Q: A lone tryptophan on a strand marks this site on CutA, a divalent-cation tolerance protein from unclassified Rhodospirillaceae.

The target is: MKQLNTKVIYFTTKTNTEVQKIARILVEERLVACVNIIGPSTSIYRWDDEIIKTNEFIAIAKTSSKNSKKSVKRLIELHSYECPAVLIVDIETGNEEFISWINKVVK

The starting minibinder, 86 residues long, is: PGRLKDEAAREFTARLKELLAEDEDLPLPGLTPEEKDGLAHDLYYYQAYGYDAAFIAEYYGFPDRAEVERLAEKYRGLLEAIRRRR

Backbone model:
Amino acid sequence: MKQLNTKVIYFTTKTNTEVQKIARILVEERLVACVNIIGPSTSIYRWDDEIIKTNEFIAIAKTSSKNSKKSVKRLIELHSYECPAVLIVDIETGNEEFISWINKVVK
Amino acid sequence: PGRLKDEAAREFTARLKELLAEDEDLPLPGLTPEEKDGLAHDLYYYQAYGYDAAFIAEYYGFPDRAEVERLAEKYRGLLEAIRRRR
């Protein structure tokens, strides 16, 4: 039934320079079609039993299902964190022409 | 958020953040402590992993990459001392 799926890869980085470098590499290597960068964003989380508030940078990458795991592997290699926040989210549906474009531009 | 996988990066970033707070030669007064932490991180990764000095300069508002390169050179001894101990 689901013959052609696309995915969002959501990830965050510590600095703007990091997200810019990772995004550029992922697009240049045709692992992802595009990356939206949002930041600075405010993150609130528990760390060592304290509530911490800090800035991060959010990336929203779009790719084919075929490339999603390869893209995450590459992303983890490039990322400065030991355990980076990286999530793959299914795209249920959307603008068909845009989804087709995603699959056309990646390898 | 997360722990940096490069242990030398963790030490360098923490130490340089404090040094940047007292650095009177910074061309851009008013960087927040969080911005100095990010800058310290980027200076390490510029030297160790080839982050782009021009991107660093643009984001933090330095005039050009030369200021980033000067800061990285100023603190190169710190980086080398930390890596030698590890």

How are its mutations judged?

A: Each trial is compared with the parent, the best design so far. All structures and changes in binding come from prediction, with nothing measured.

Q: The binder's Pro63 lies in a loop and has no lasting contact with the target. Would p.Pro63Arg strengthen binding?

A: No, predicted binding stays about the same, so the parent stands. Arg63 finds no steady partner either, probably because it lies too far from the target.

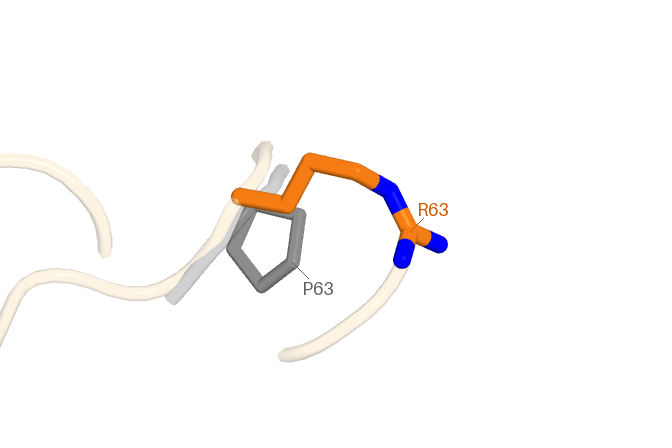
The p.Pro63Arg site, with no target residue near enough to draw; close-ups show old side chains in gray, new ones in orange and target residues in blue. The close-ups each come from a single predicted structure, whose polar contacts are dashed; the text follows the consensus of the predictions, so the two can differ.

Q: The binder's loop residue Leu4 rests against target Ser80 and Tyr81, while its Tyr49, in helix 2, makes a backbone hydrogen bond to target Lys21. Does p.Leu4Asp/p.Tyr49Phe bind more tightly than the parent?

A: No, modelled binding is essentially unchanged, and neither mutation is kept. Asp4 touches only target Ser80, and Phe49 trades the hydrogen bond for contact with target Leu78. Both changes may be minor, or they may cancel.

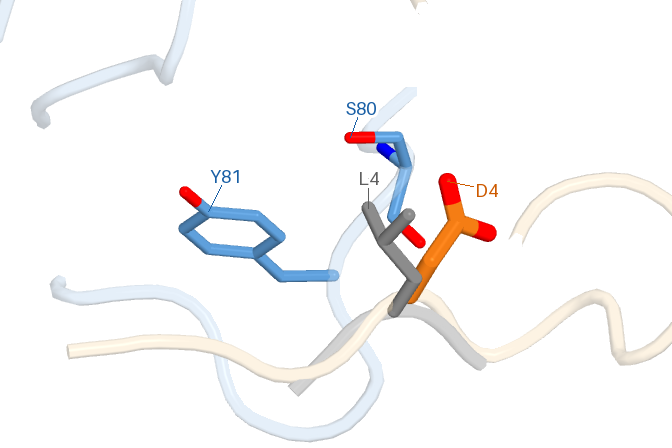
The p.Leu4Asp mutation beside target Ser80 and Tyr81.

Q: Glu34, in binder helix 2, lies against target Thr54 and Asn55, hydrogen bonding to the threonine and the asparagine's backbone. Does p.Glu34Gln favor or disfavor binding?

A: It is predicted to do neither, and Glu34 stays. Glutamine makes the same contacts, which suggests that they need a polar group of this reach more than a negative charge.

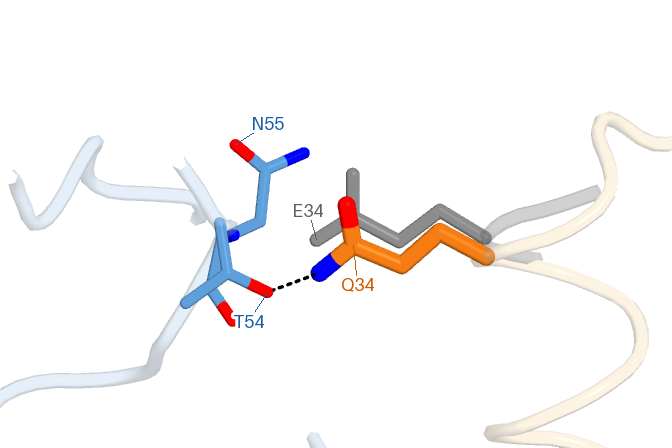
The p.Glu34Gln mutation with target Thr54 and Asn55.

Q: At that same contact, does p.Glu34Lys make the binder stick better?

A: No, computed binding is far worse, and the variant cannot be placed reliably on the target. Unlike glutamate and glutamine, lysine's charged tip cannot accept hydrogen bonds, and nearby target Lys53 may repel it.

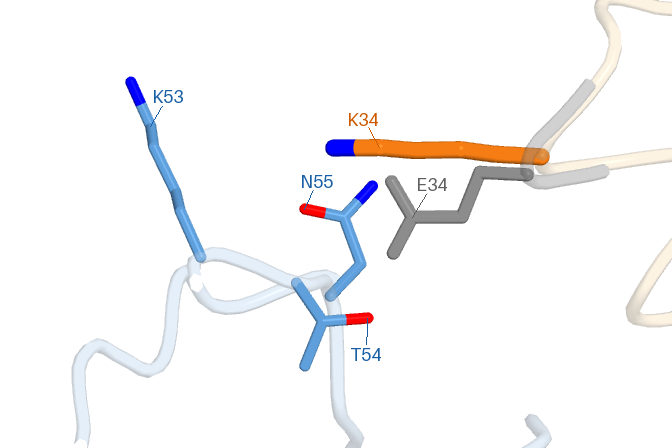
The p.Glu34Lys mutation near target Lys53, Thr54 and Asn55.

Q: The binder's loop residue Arg3 pairs backbone to backbone with target Glu82. If the binder carried p.Arg3Gln, would binding get stronger?

A: No, it is expected to weaken. The backbone hydrogen bond survives, though binder Glu34 no longer rests against target Thr54. Losing a positive charge beside the acidic Glu82 is a plausible cause.

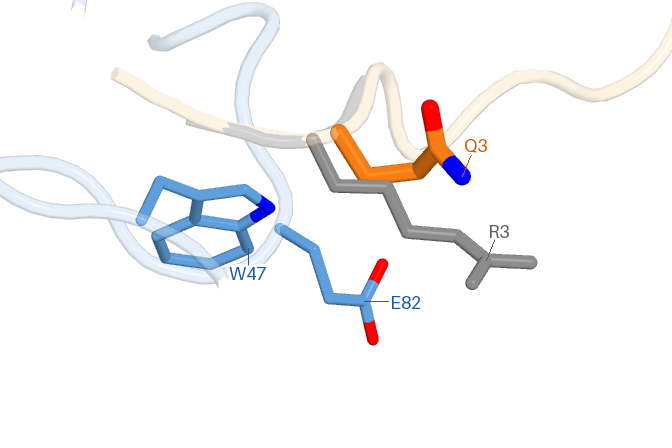
The p.Arg3Gln mutation with target Trp47 and Glu82.

Q: Asp42, in binder helix 2, nestles against target Thr15 and Thr17 and hydrogen bonds to both. Is p.Asp42Tyr a tighter binder than the parent?

A: No, predicted binding is far weaker, with no dependable bound arrangement. The threonines sit where a target loop becomes a helix, and a bulky ring probably cannot reproduce the fit of a short carboxylate there.

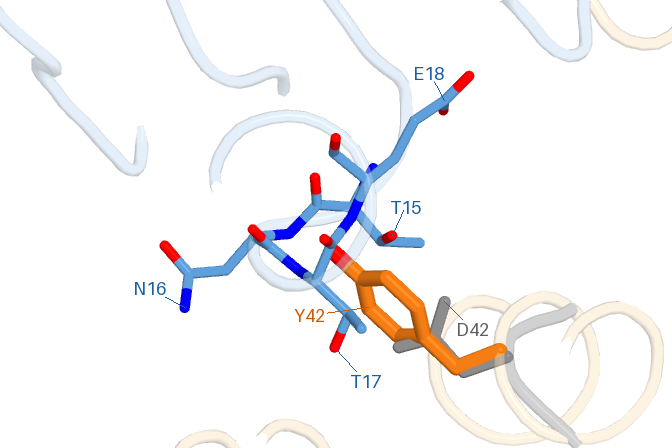
The p.Asp42Tyr variant laid onto the parent's pose, with target Thr15, Asn16, Thr17 and Glu18.

Q: Ile56, in binder helix 3, also touches target Thr17. Does the pair p.Asp42Tyr/p.Ile56Gln favor or disfavor binding?

A: It strongly disfavors binding in the model, again leaving the binder's placement uncertain. Tyr42 alone already does that, so Gln56 offers no evident rescue, and its own effect is unknown.

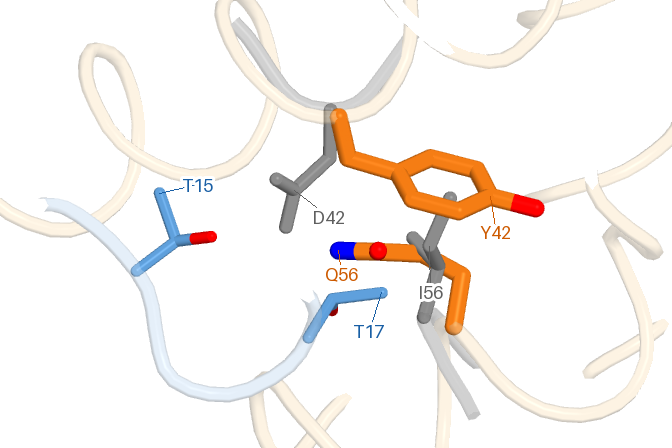
The p.Asp42Tyr/p.Ile56Gln variant laid onto the parent's pose, with target Thr15 and Thr17.

Q: Pro1 begins the binder's opening loop and leans on target Tyr45, in a strand. Does p.Pro1Leu improve the binder's hold?

A: No, predicted binding becomes far worse, and no trustworthy complex emerges. Proline's compact, rigid ring may suit that aromatic neighbor better than a flexible leucine, but there are no reliable new contacts to confirm this.

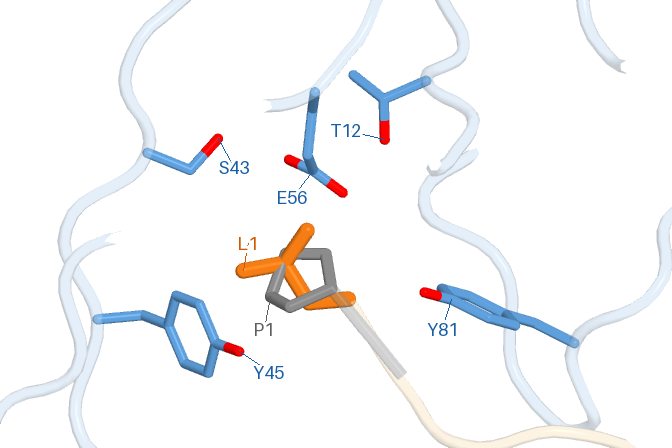
The p.Pro1Leu mutation among target Thr12, Ser43, Tyr45, Glu56 and Tyr81.

Q: Gly50, in the loop after binder helix 2, hydrogen bonds through its backbone to target Lys21. Would binding get stronger with p.Gly50Ala?

A: No, it is predicted to weaken. That bond persists, but binder Pro1 shifts from target Tyr45 to Trp47, and binder Lys5 loses its packing against target Ser80. The added methyl may strain the loop and alter how the binder sits.

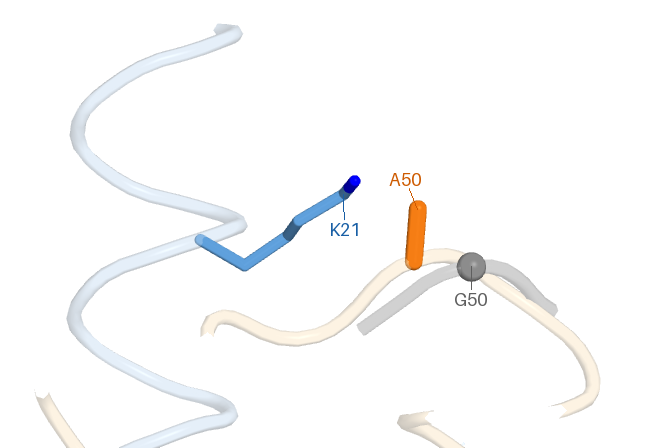
The p.Gly50Ala mutation beside target Lys21.

Q: Returning to binder Asp42 and its bonds to target Thr15 and Thr17, does p.Asp42Ser bind more tightly than the parent?

A: No, computed binding is far weaker, with no convincing placement. Being small and polar is apparently insufficient, as serine lacks both aspartate's reach and its charge.

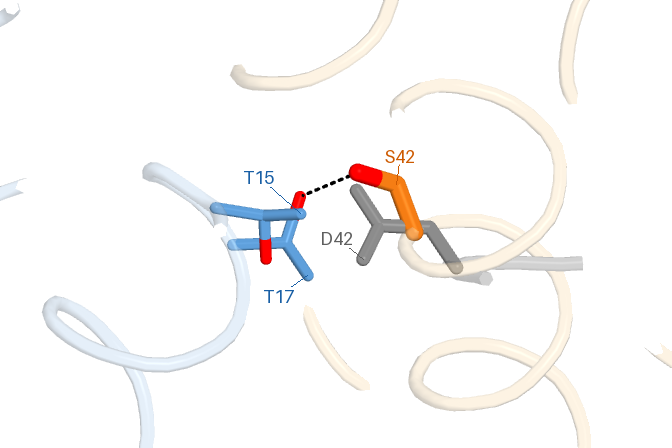
The p.Asp42Ser mutation with target Thr15 and Thr17.

Q: Tyr59, in binder helix 3, lies against target Asn16 and Phe57. Does p.Tyr59Phe help or hinder binding?

A: Neither, by prediction, so the starting design remains the parent. Phenylalanine keeps both contacts, suggesting that the ring does the packing and the hydroxyl adds little.

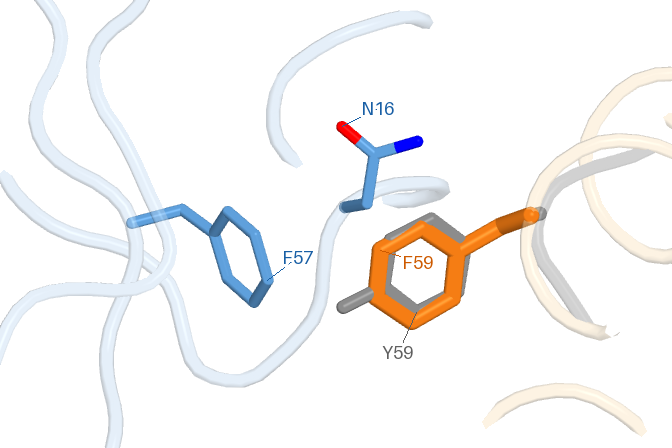
The p.Tyr59Phe mutation against target Asn16 and Phe57.

Q: Gly38, in binder helix 2, only grazes target Thr15. Does p.Gly38Asp make the binder stick better?

A: Yes, it improves predicted binding, and this variant becomes the parent. Asp38 settles against Thr15 and forms a salt bridge with target Lys14, which already pairs with binder Asp37. It probably helps by filling unused space with a complementary charge.

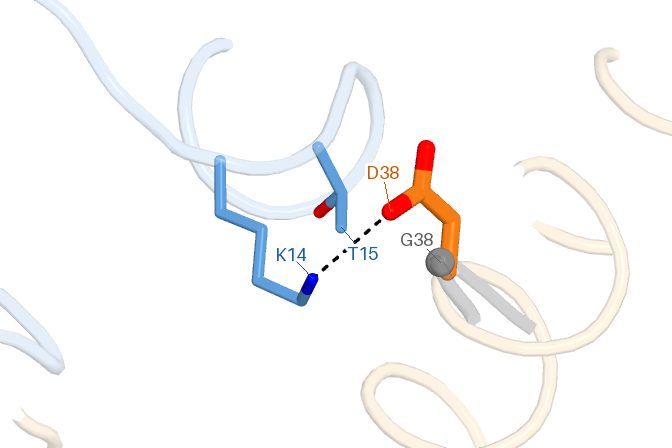
The p.Gly38Asp mutation with target Lys14 and Thr15.

Q: Phe55, in binder helix 3, rests on target Gln20. If the new parent carried p.Phe55Asp, would binding strengthen?

A: Yes, it is expected to, and Asp55 is carried forward with Asp38. It forms a salt bridge with target Arg24, although one between binder Arg3 and target Glu82 is lost. This polar, positively charged stretch of target helix seems to suit a carboxylate better than a hydrophobic ring.

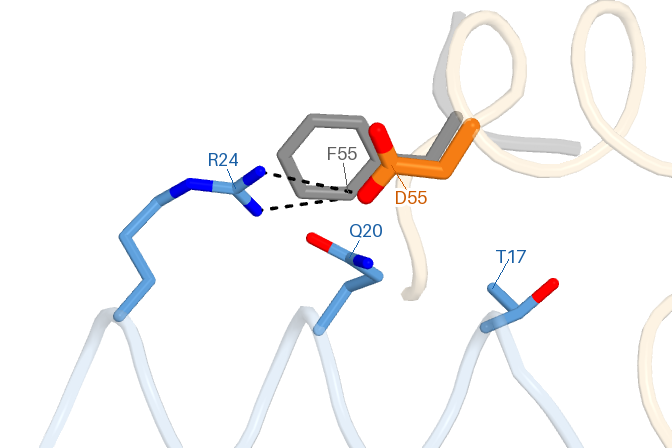
The p.Phe55Asp mutation near target Thr17, Gln20 and Arg24.

Q: Binder Asp42 still bonds to target Thr15 and Thr17. Does p.Asp42Glu bind more tightly than this parent?

A: No, modelled binding is far weaker, so Asp42 stays. Glu42 keeps those contacts and adds a hydrogen bond to the Thr17 backbone, while binder Tyr49 regains its backbone bond to target Lys21. The contacts do not explain the loss, though the extra methylene may strain a closely fitted spot.

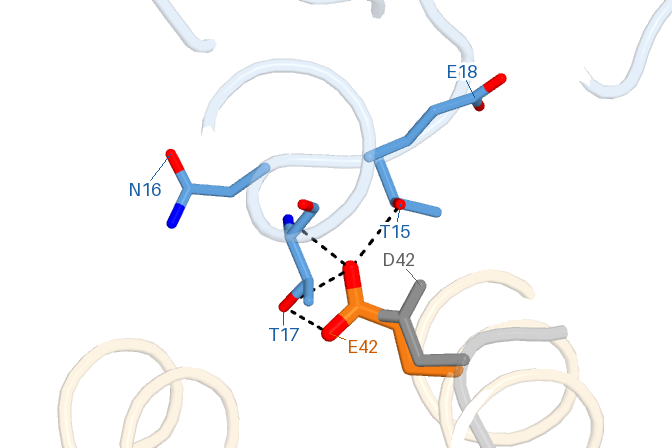
The p.Asp42Glu mutation with target Thr15, Asn16, Thr17 and Glu18.

Q: In binder helix 2, Glu35 has no steady target partner, and His41 touches target Lys14 and Thr15. Does p.Glu35Gln/p.His41Phe favor or disfavor binding?

A: It favors binding in the prediction, and both mutations join the parent. Gln35 likewise has no lasting contact, while Phe41 lies against target Lys14, Thr15, Glu18 and Ser80. Broader packing could explain the gain, but removing a negative charge may also matter, and neither mutation is tested alone.

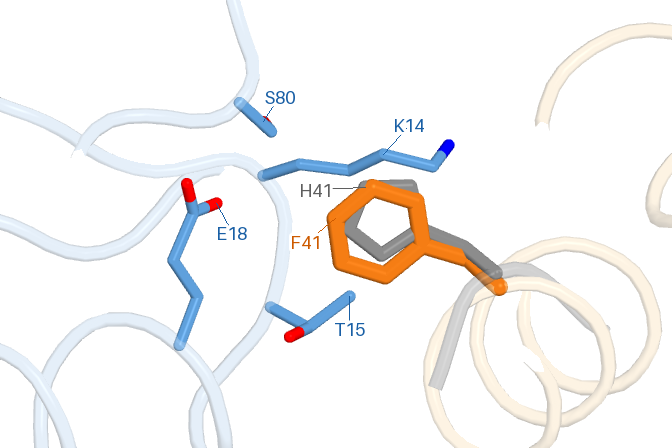
The p.His41Phe mutation among target Lys14, Thr15, Glu18 and Ser80.

Q: Binder Glu34 now touches target Asn55 and bonds to its backbone, while the binder's own Tyr45, also in helix 2, rests on target Ser80. Does p.Glu34Gln/p.Tyr45Glu make it stick better?

A: No, predicted binding is far worse, and the pair is dropped. Gln34 bonds to target Thr54 instead, and Glu45 has no steady contact. Binder Phe41 and Asp55 lose their packing against target Glu18 and Gln20, respectively, and binder Gly50 loses its bond to target Lys21. Since p.Glu34Gln alone is neutral in the starting design, suspicion falls on replacing the ring with a charge, though that change is not isolated.

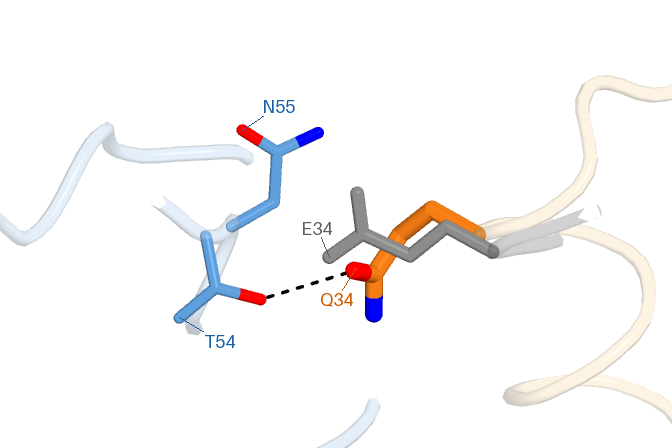
The p.Glu34Gln mutation of this pair, with target Thr54 and Asn55.

Q: Which design is best overall?

A: The one carrying p.Glu35Gln/p.Gly38Asp/p.His41Phe/p.Phe55Asp, which is predicted to bind far better than the start, with a confidently modelled interface.

Its sequence is: PGRLKDEAAREFTARLKELLAEDEDLPLPGLTPEQKDDLAFDLYYYQAYGYDAADIAEYYGFPDRAEVERLAEKYRGLLEAIRRRR

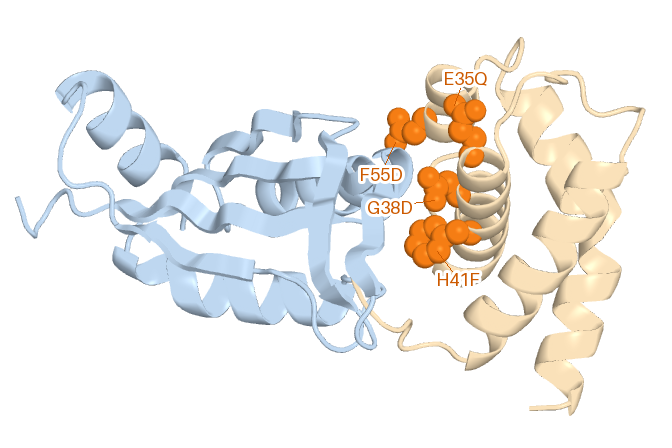
The final complex, with the target pale blue, the binder pale orange and side chains that differ from the start as orange spheres.

Q: What does this target want from a binder?

A: The predictions favor acidic side chains facing its basic ones: binder Asp37 and Asp38 at target Lys14, and binder Asp55 at target Arg24. Against target Thr15 and Thr17 they favor aspartate at binder position 42, where tyrosine, serine and even glutamate fare far worse. Rings at binder positions 41, 45, 51 and 59 supply packing around these polar contacts, though the evidence for Phe41 comes only together with Gln35.

They also favor preserving the binder's opening loop, with Pro1 on target Tyr45, Arg3 beside target Glu82, and Lys5 bonding to the target backbone at Ile76, Glu77, His79 and Ser80. Binder position 34 appears to need a hydrogen bond acceptor, and position 50 does better with glycine than alanine. By these predictions, a designer should avoid lysine at 34, leucine at 1, glutamine at 3, resizing Asp42, and probably exchanging the binder's Tyr45 for an acid.